Side-chain changes in a minibinder directed at a HEPN domain-containing protein

The starting design, a 93-residue minibinder, sat with its second helix against a largely helical face of the target, a HEPN domain-containing protein. Structures and outcomes alike were computed, so every verdict came from prediction rather than experiment.

Target sequence: MGNPSHHAKIAEENFRGALAELENGRFSNVGLLCLRALEQMIEACASKEHLHFHEHPRIAHMDRRSWLKAHHPDLLVIWDQLWGIYGALGYGGQNGERAEQALTMLKKCLGELSKREKIEIGGL

Starting design: MTEDELEALVKRVFRRAAEEAVAAQRARGEDVSLGQELVEYDAESMTGFILAEFDGQEIPDFDELAEALSGYPQFQALSHDQIVDLLRAGADS

Predicted structure:
């Protein structure tokens, strides 16, 4: 279904969307779009090995987290932090500082994955 | 209760929590243009995490399930008994 360039394009679209939502102060949307962007970048990387976590939605997030832990363990902290910020933005009250923090960490993680996995992604 | 029934119950409870959160944001005058997407993503994602927690184990009773849910931001303001009440209401749906 998906290939690396397909998933990378979707990751870029969600990253650009998160930037636009931050500009417009829609911070819950930032949390959602940051997670979607990282998920798609992980799918892009995994698809090079013919792994397609999106095909099993019940366990997809755990499979993505495990993949990231196995291949890029130093980046796992960003995955965990983005989920924490997602909860804070959705249920802990609006906070532009946390939305900015999410995008800073996401940009770093996407940049590292792009470099390490040799998968082009624009907008960084 | 079966695994499929557990999934449906947990998803219903998380969906209701997400719908209430979006409604509260809108009541405050916030632009929640992605509200439906947030509800869907939240319900699917949190249900997946709960199912993974109990994977390969006996189906949890409502006390065990409420304890697991208490660690999620959707239910931080609720007591254990309040979460059990939500689970019972969801199961009766």
């Amino acid at each position: 279904m998906g290939n690396p360039s397909h998933h990378a394009k979707i990751a870029e679209e969600n990253f650009r969307g998160a930037l636009a939502e931050l500009e417009n102060g829609r911070f819950s949307n930032v949390g959602l779009l940051c997670l979607r962007a990282l998920e798609q970048m992980i799918e892009a990387c995994a698809s090079k090995e013919h792994l397609h976590f999106h095909e099993h939605p019940r366990i997809a997030h755990m499979d993505r987290r495990s993949w990231l832990k196995a291949h890029h363990p130093d980046l796992l902290v960003i995955w965990d932090q983005l989920w924490g910020i997602y909860g804070a933005l959705g249920y802990g009250g609006q906070n532009g500082e946390r939305a900015e923090q999410a995008l800073t960490m996401l940009k770093k993680c996407l940049g590292e994955l792009s470099k390490r996995e040799k998968i082009e992604i624009g907008g960084l | 209760m079966t695994e499929d029934e557990l999934e449906a119950l947990v998803k219903r409870v998380f969906r209701r929590a997400a719908e209430e959160a979006v409604a509260a944001q809108r009541a405050r005058g916030e632009d929640v243009s992605l509200g439906q997407e947030l509800v869907e993503y939240d319900a699917e994602s949190m249900t997946g995490f709960i199912l993974a927690e109990f994977d390969g184990q006996e189906i949890p009773d409502f006390d065990e399930l409420a304890e697991a849910l208490s660690g999620y931001p959707q239910f931080q303001a609720l007591s254990h008994d309040q979460i059990v009440d939500l689970l019972r209401a969801g199961a009766d749906s």

Along that helix, the binder's Leu38, Tyr41, Met46 and Phe49 covered a surface that included the target's Leu32, His61, Met62, Trp83 and Tyr86. Around this patch, acidic binder residues paired with the target's Arg26 and Arg58. This design served as the first running best.

The first step, F49Y, was strongly disfavored by the calculation. Phe49 had rested against the target's His61, Met62 and Trp83, whereas the tyrosine variant could not be placed reliably on the target. Tyrosine adds only a hydroxyl, which suggested that the site lacked either room or a partner for a polar group.

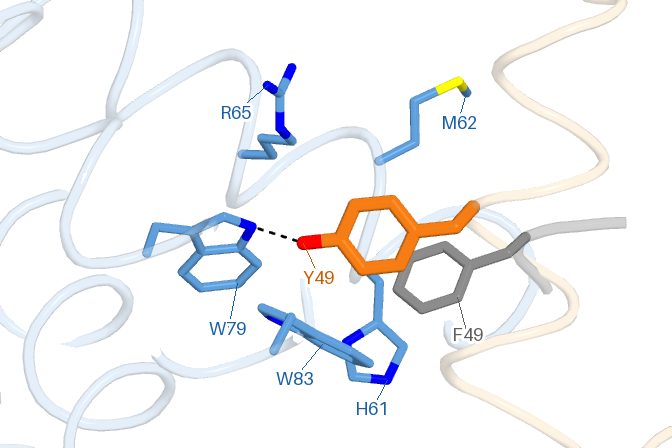
F49Y, with the old side chain in gray, the new one in orange, and the target's His61, Met62, Arg65, Trp79 and Trp83 in blue. Here and below, any dashes link polar atoms that lie close in one sampled model; the discussion ignores those that don't recur across predictions.

The calculation strongly disfavored the combination of E30N, D42E, L51I and Q74V. In the running best, Glu30 hydrogen-bonded to the target's Gln94 and Asp42 to its Tyr86 and Tyr91, while Leu51 touched its Arg58 and Gln74 its Tyr91. No dependable complex emerged, and no single change could be blamed.

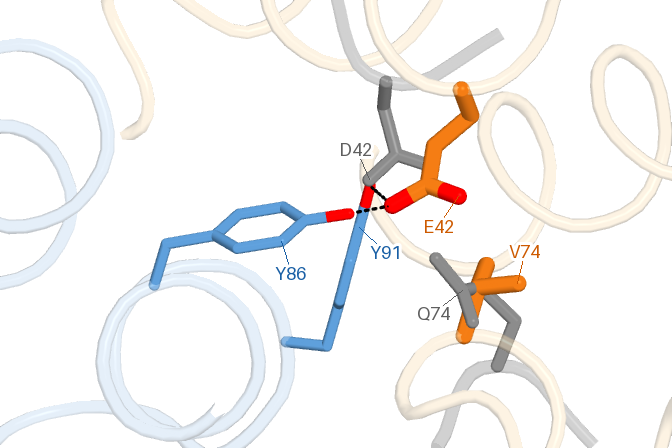
D42E and Q74V beside the target's Tyr86 and Tyr91.

L34T, in a binder loop, was heavily disfavored. Leu34 had lain against the target's Asn29, Leu32 and Leu33, and with threonine the binder's position became uncertain. A shorter, more polar side chain probably covered those leucines poorly.

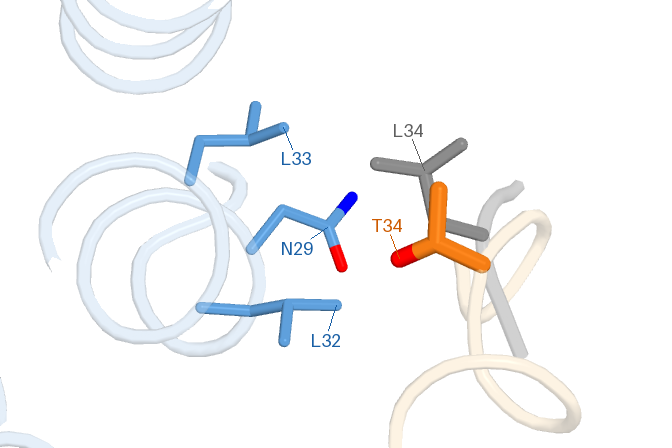
L34T with the target's Asn29, Leu32 and Leu33.

Reversing a charge in the first helix with E7R was strongly disfavored. Glu7 had formed a salt bridge with the target's Arg58, so repulsion between the arginines may explain why the variant found no convincing fit.

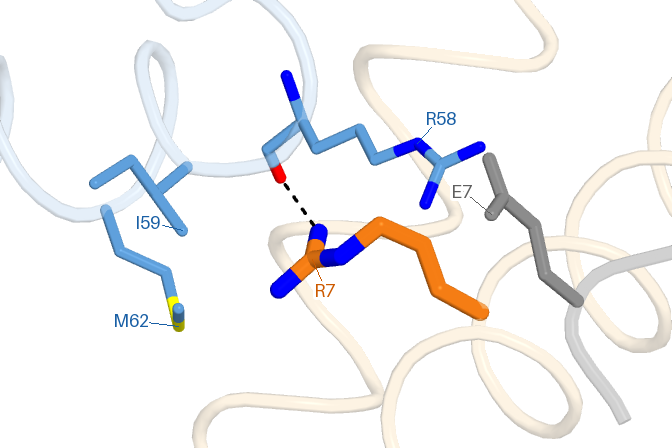
E7R near the target's Arg58, Ile59 and Met62.

The next step joined D31Q, D42L, F49V and P73N, and the calculation disfavored it by a wide margin. It removed the charge that paired Asp31 with the target's Arg26 and the hydrogen-bonding group of Asp42, shrank residue 49, and replaced a proline lying against the target's Gly87 and Tyr91. Any of these could have left the binder without a reliable placement.

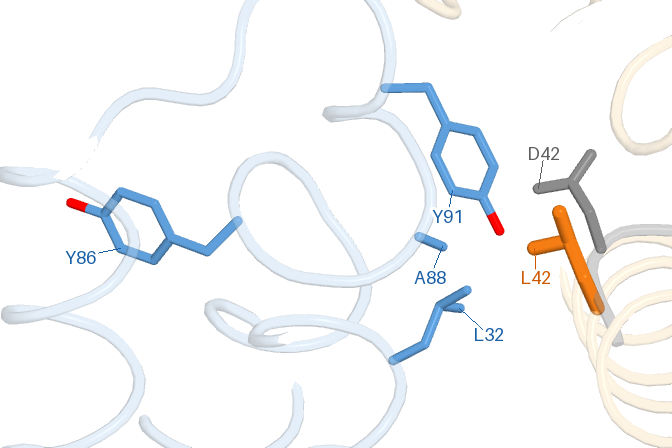
D42L among the target's Leu32, Tyr86, Ala88 and Tyr91.

Together, E7Q, D31E, D42S and F49R were strongly disfavored. The changes altered acidic residues that had engaged the target's arginines and tyrosines, and no trustworthy arrangement resulted. A charged residue 49 beside the target's Met62 and Trp83 was a plausible cause, though it was not isolated.

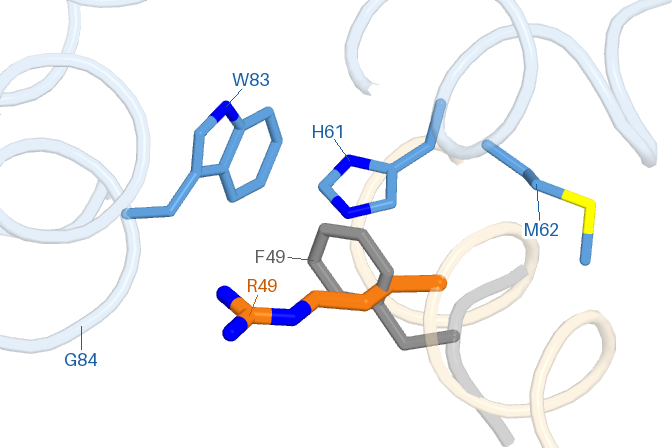
F49R with the target's His61, Met62, Trp83 and Gly84.

F49M was disfavored by the calculation, although less severely. Methionine kept contact with the target's His61 and Trp83 but lost its Met62, and the binder's Leu38 shifted from the target's Leu32 to its Tyr86. A flexible nonpolar chain appeared to be only a partial substitute for the ring.

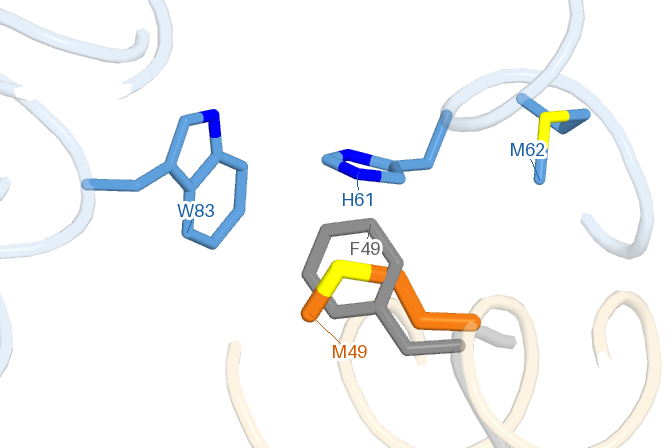
F49M beside the target's His61, Met62 and Trp83.

A step combining E40D, F49S, Y72T and G90Y was heavily disfavored. Of these positions only 49 touched the target consistently, and serine there reached just the target's His61. The binder's Tyr41 and Ser45 lost contacts with that histidine, as Met46 did with the target's Tyr86. Removing the ring may have loosened the patch, though the other changes could have contributed.

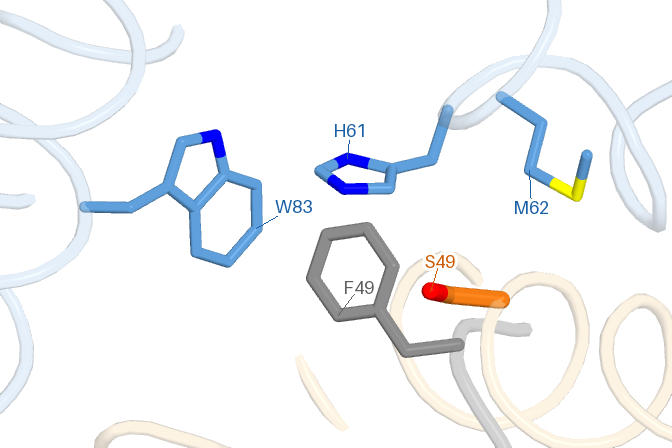
F49S with the target's His61, Met62 and Trp83.

The calculation strongly disfavored E7Q, E30Y, L34K and L38M as a set. The binder's Leu34 and Leu38 had both covered the target's Leu32, and its glutamates had made polar contacts with the target's Arg58 and Gln94. The variant had no dependable position, perhaps in part because lysine brought charge to a nonpolar surface.

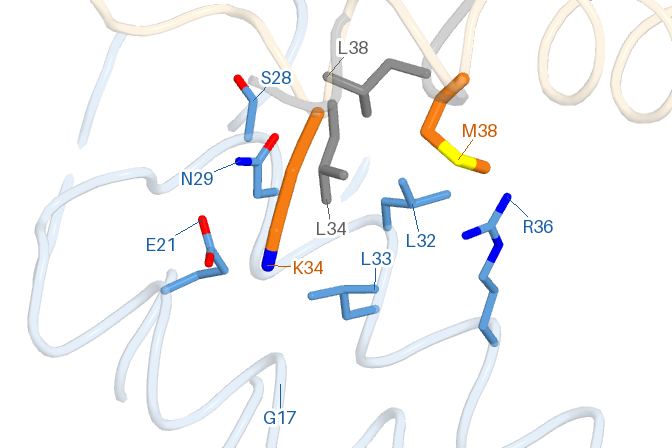
L38M and L34K, overlaid on the earlier design's pose, near the target's Ser28, Asn29, Leu32 and Leu33.

S45T, in the second helix, was strongly disfavored. Ser45 had hydrogen-bonded to the target's His61 while touching its Trp83. Threonine retains the hydroxyl, so the lack of a clear fit pointed to crowding by the added methyl or to threonine's weaker preference for helices.

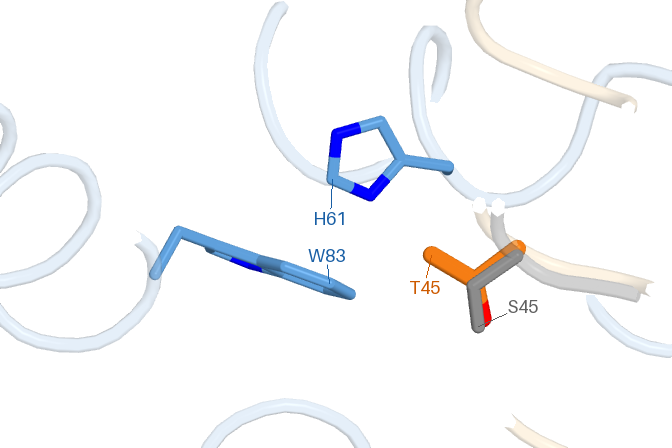
S45T beside the target's His61 and Trp83.

The loop change D31H was disfavored by a large margin. Asp31 had made a salt bridge with the target's Arg26, which a mostly neutral histidine would not be expected to preserve. The complex became uncertain, suggesting that this peripheral charge pair mattered.

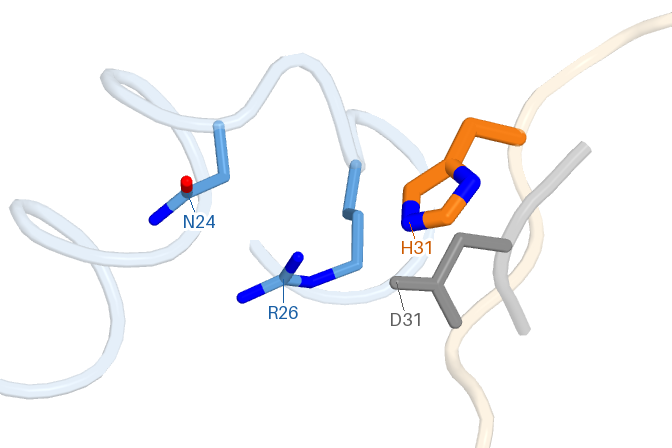
D31H near the target's Asn24 and Arg26.

M46F, in the second helix, was favored by the calculation and gave a new running best. Phenylalanine met the target's Trp83 and Tyr86 just as methionine had, so the contacts alone did not explain the gain. A rigid ring may have fitted those aromatic side chains more closely.

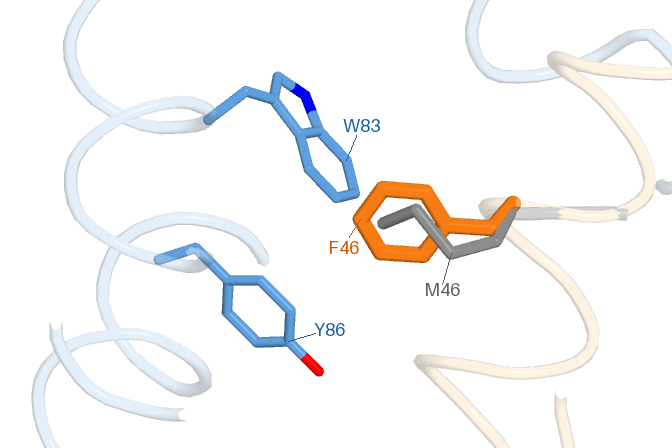
M46F beside the target's Trp83 and Tyr86.

With Phe46 carried forward, F49H was strongly disfavored. Histidine stayed against the target's His61 but lost its Met62 and Trp83. As with tyrosine, a ring alone was insufficient, and the site seemed to require one that was also nonpolar.

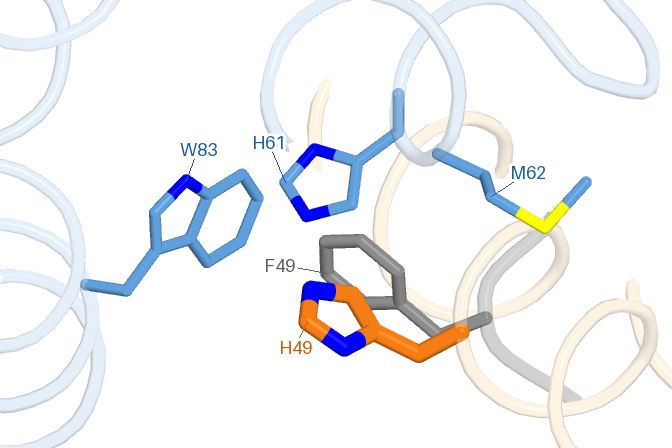
F49H with the target's His61, Met62 and Trp83.

The calculation heavily disfavored E44S. Glu44, in the second helix, had only grazed the target's Pro57 and Arg58, yet the serine variant could not be positioned with confidence. Such slight contact did not account for the result, though attraction to that arginine or helix stability may have been involved.

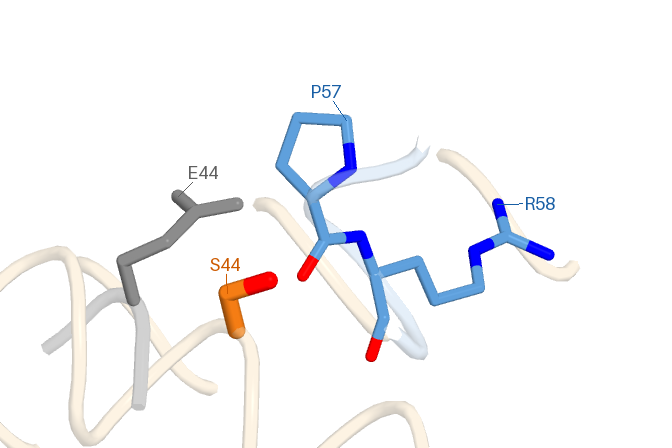
E44S, overlaid on the earlier design's pose, with the target's Pro57 and Arg58.

The next step joined Q25K, I50V, Q74P and G90A, which the calculation favored, and all passed into the running best. Gln25, in the first helix, had hydrogen-bonded to the target's Ser28 and Gly90 backbone. Lysine instead bonded to the backbone of the target's Leu89 and Gly92 and lay against its Gly90, plausibly because an amine suits exposed carbonyls. Pro74 kept glutamine's contact with the target's Tyr91, and binder positions 50 and 90 made no lasting contact. The gain could not be assigned to one change.

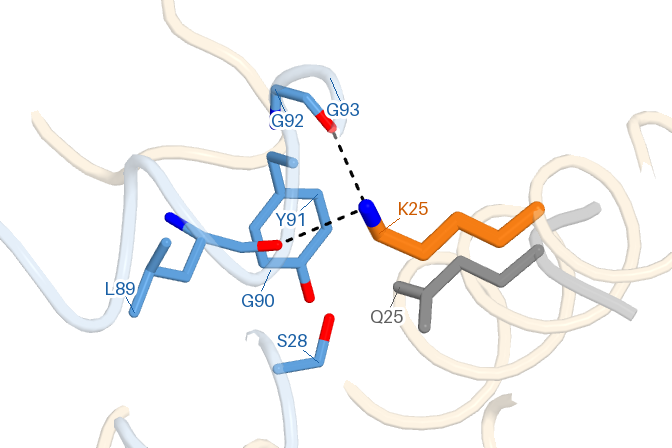
Q25K with the target's Ser28 and its segment from Leu89 to Gly93.

S70A was neither favored nor disfavored, and the running best kept its serine. Neither side chain at this third-helix position engaged the target consistently, which probably explained the indifference.

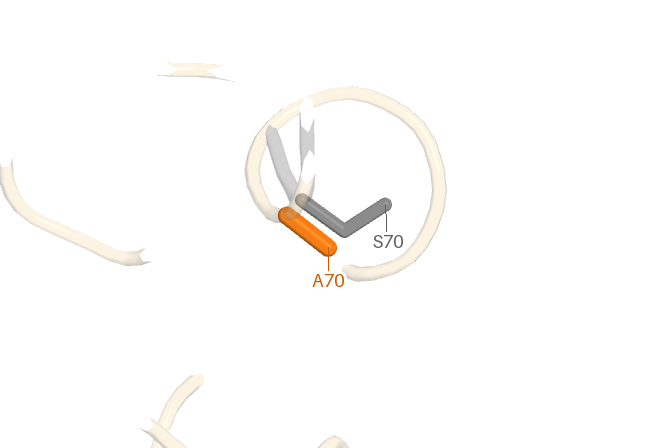
S70A, with no target residue near enough to be drawn.

E7Y was favored by the calculation and joined the running best. Tyrosine gave up the salt bridge and lay against the target's Arg58, possibly benefiting from the attraction between a ring and a cation. The binder's Leu51 left that arginine, while at the target's His61 the binder's Glu44 gained packing and a hydrogen bond and Ser45 traded its hydrogen bond for packing. Position 7 thus did not appear to need a negative charge.

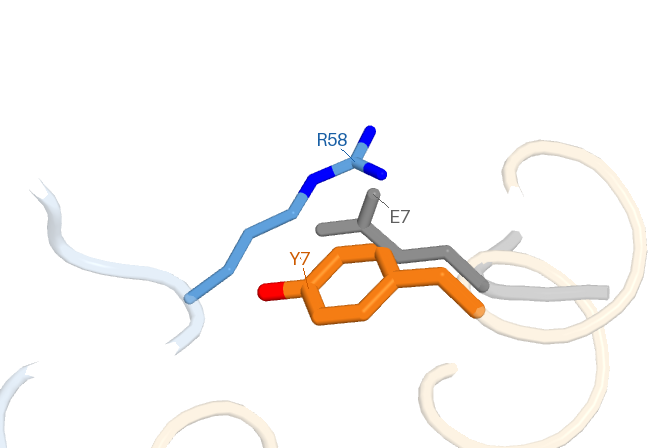
E7Y beside the target's Arg58.

E37I, in the second helix, was strongly disfavored. Glu37 had merely brushed the target's Leu32 and Arg36, too little to explain why the variant lacked a reliable placement. The acid may have complemented that arginine at a distance.

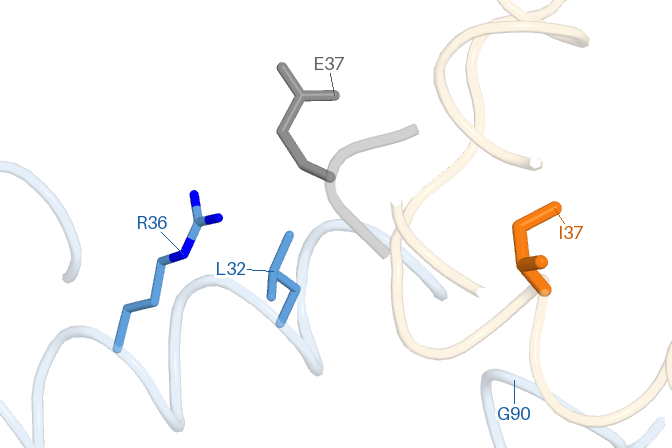
E37I, overlaid on the earlier design's pose, with the target's Leu32, Arg36 and Gly90.

The best design overall carried E7Y, Q25K, M46F, I50V, Q74P and G90A. The calculation strongly favored it over the start, and its interface was predicted with confidence.

Final design: MTEDELYALVKRVFRRAAEEAVAAKRARGEDVSLGQELVEYDAESFTGFVLAEFDGQEIPDFDELAEALSGYPPFQALSHDQIVDLLRAAADS

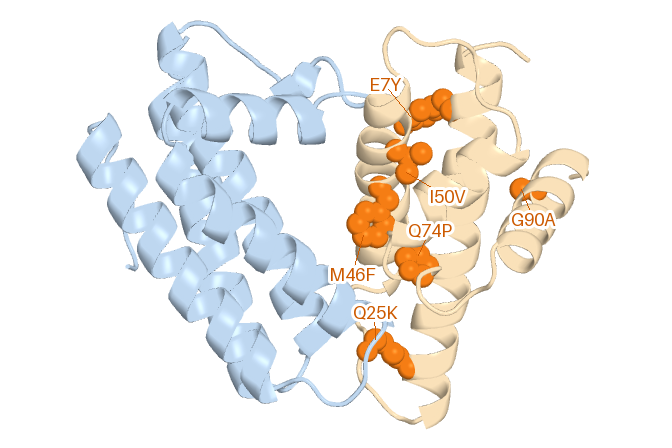
The final complex, with the target in pale blue, the binder in pale orange and the side chains that differ from the start as orange spheres.

Against this target, the predictions favored an aromatic second helix, with Phe46 on the target's Trp83 and Tyr86, Phe49 on its His61, Met62 and Trp83, and the never-varied Tyr41 spanning that patch and its Leu32. Leucine was preferred at binder position 34 and a small serine at 45. Leu38 and Asp42, the latter bonded to the target's tyrosines, also stayed in the interface, although they were varied only in groups.

At the rim, the predictions favored aspartate at 31 facing the target's Arg26, tyrosine at 7 on its Arg58, glutamates at 37 and 44 and, as part of a group, lysine at 25 reaching the target's backbone. They argued against a smaller or more polar residue at 49, threonine at 34 or 45, a positive charge at 7, and assuming that an acidic residue can be spared because it touches the target only lightly.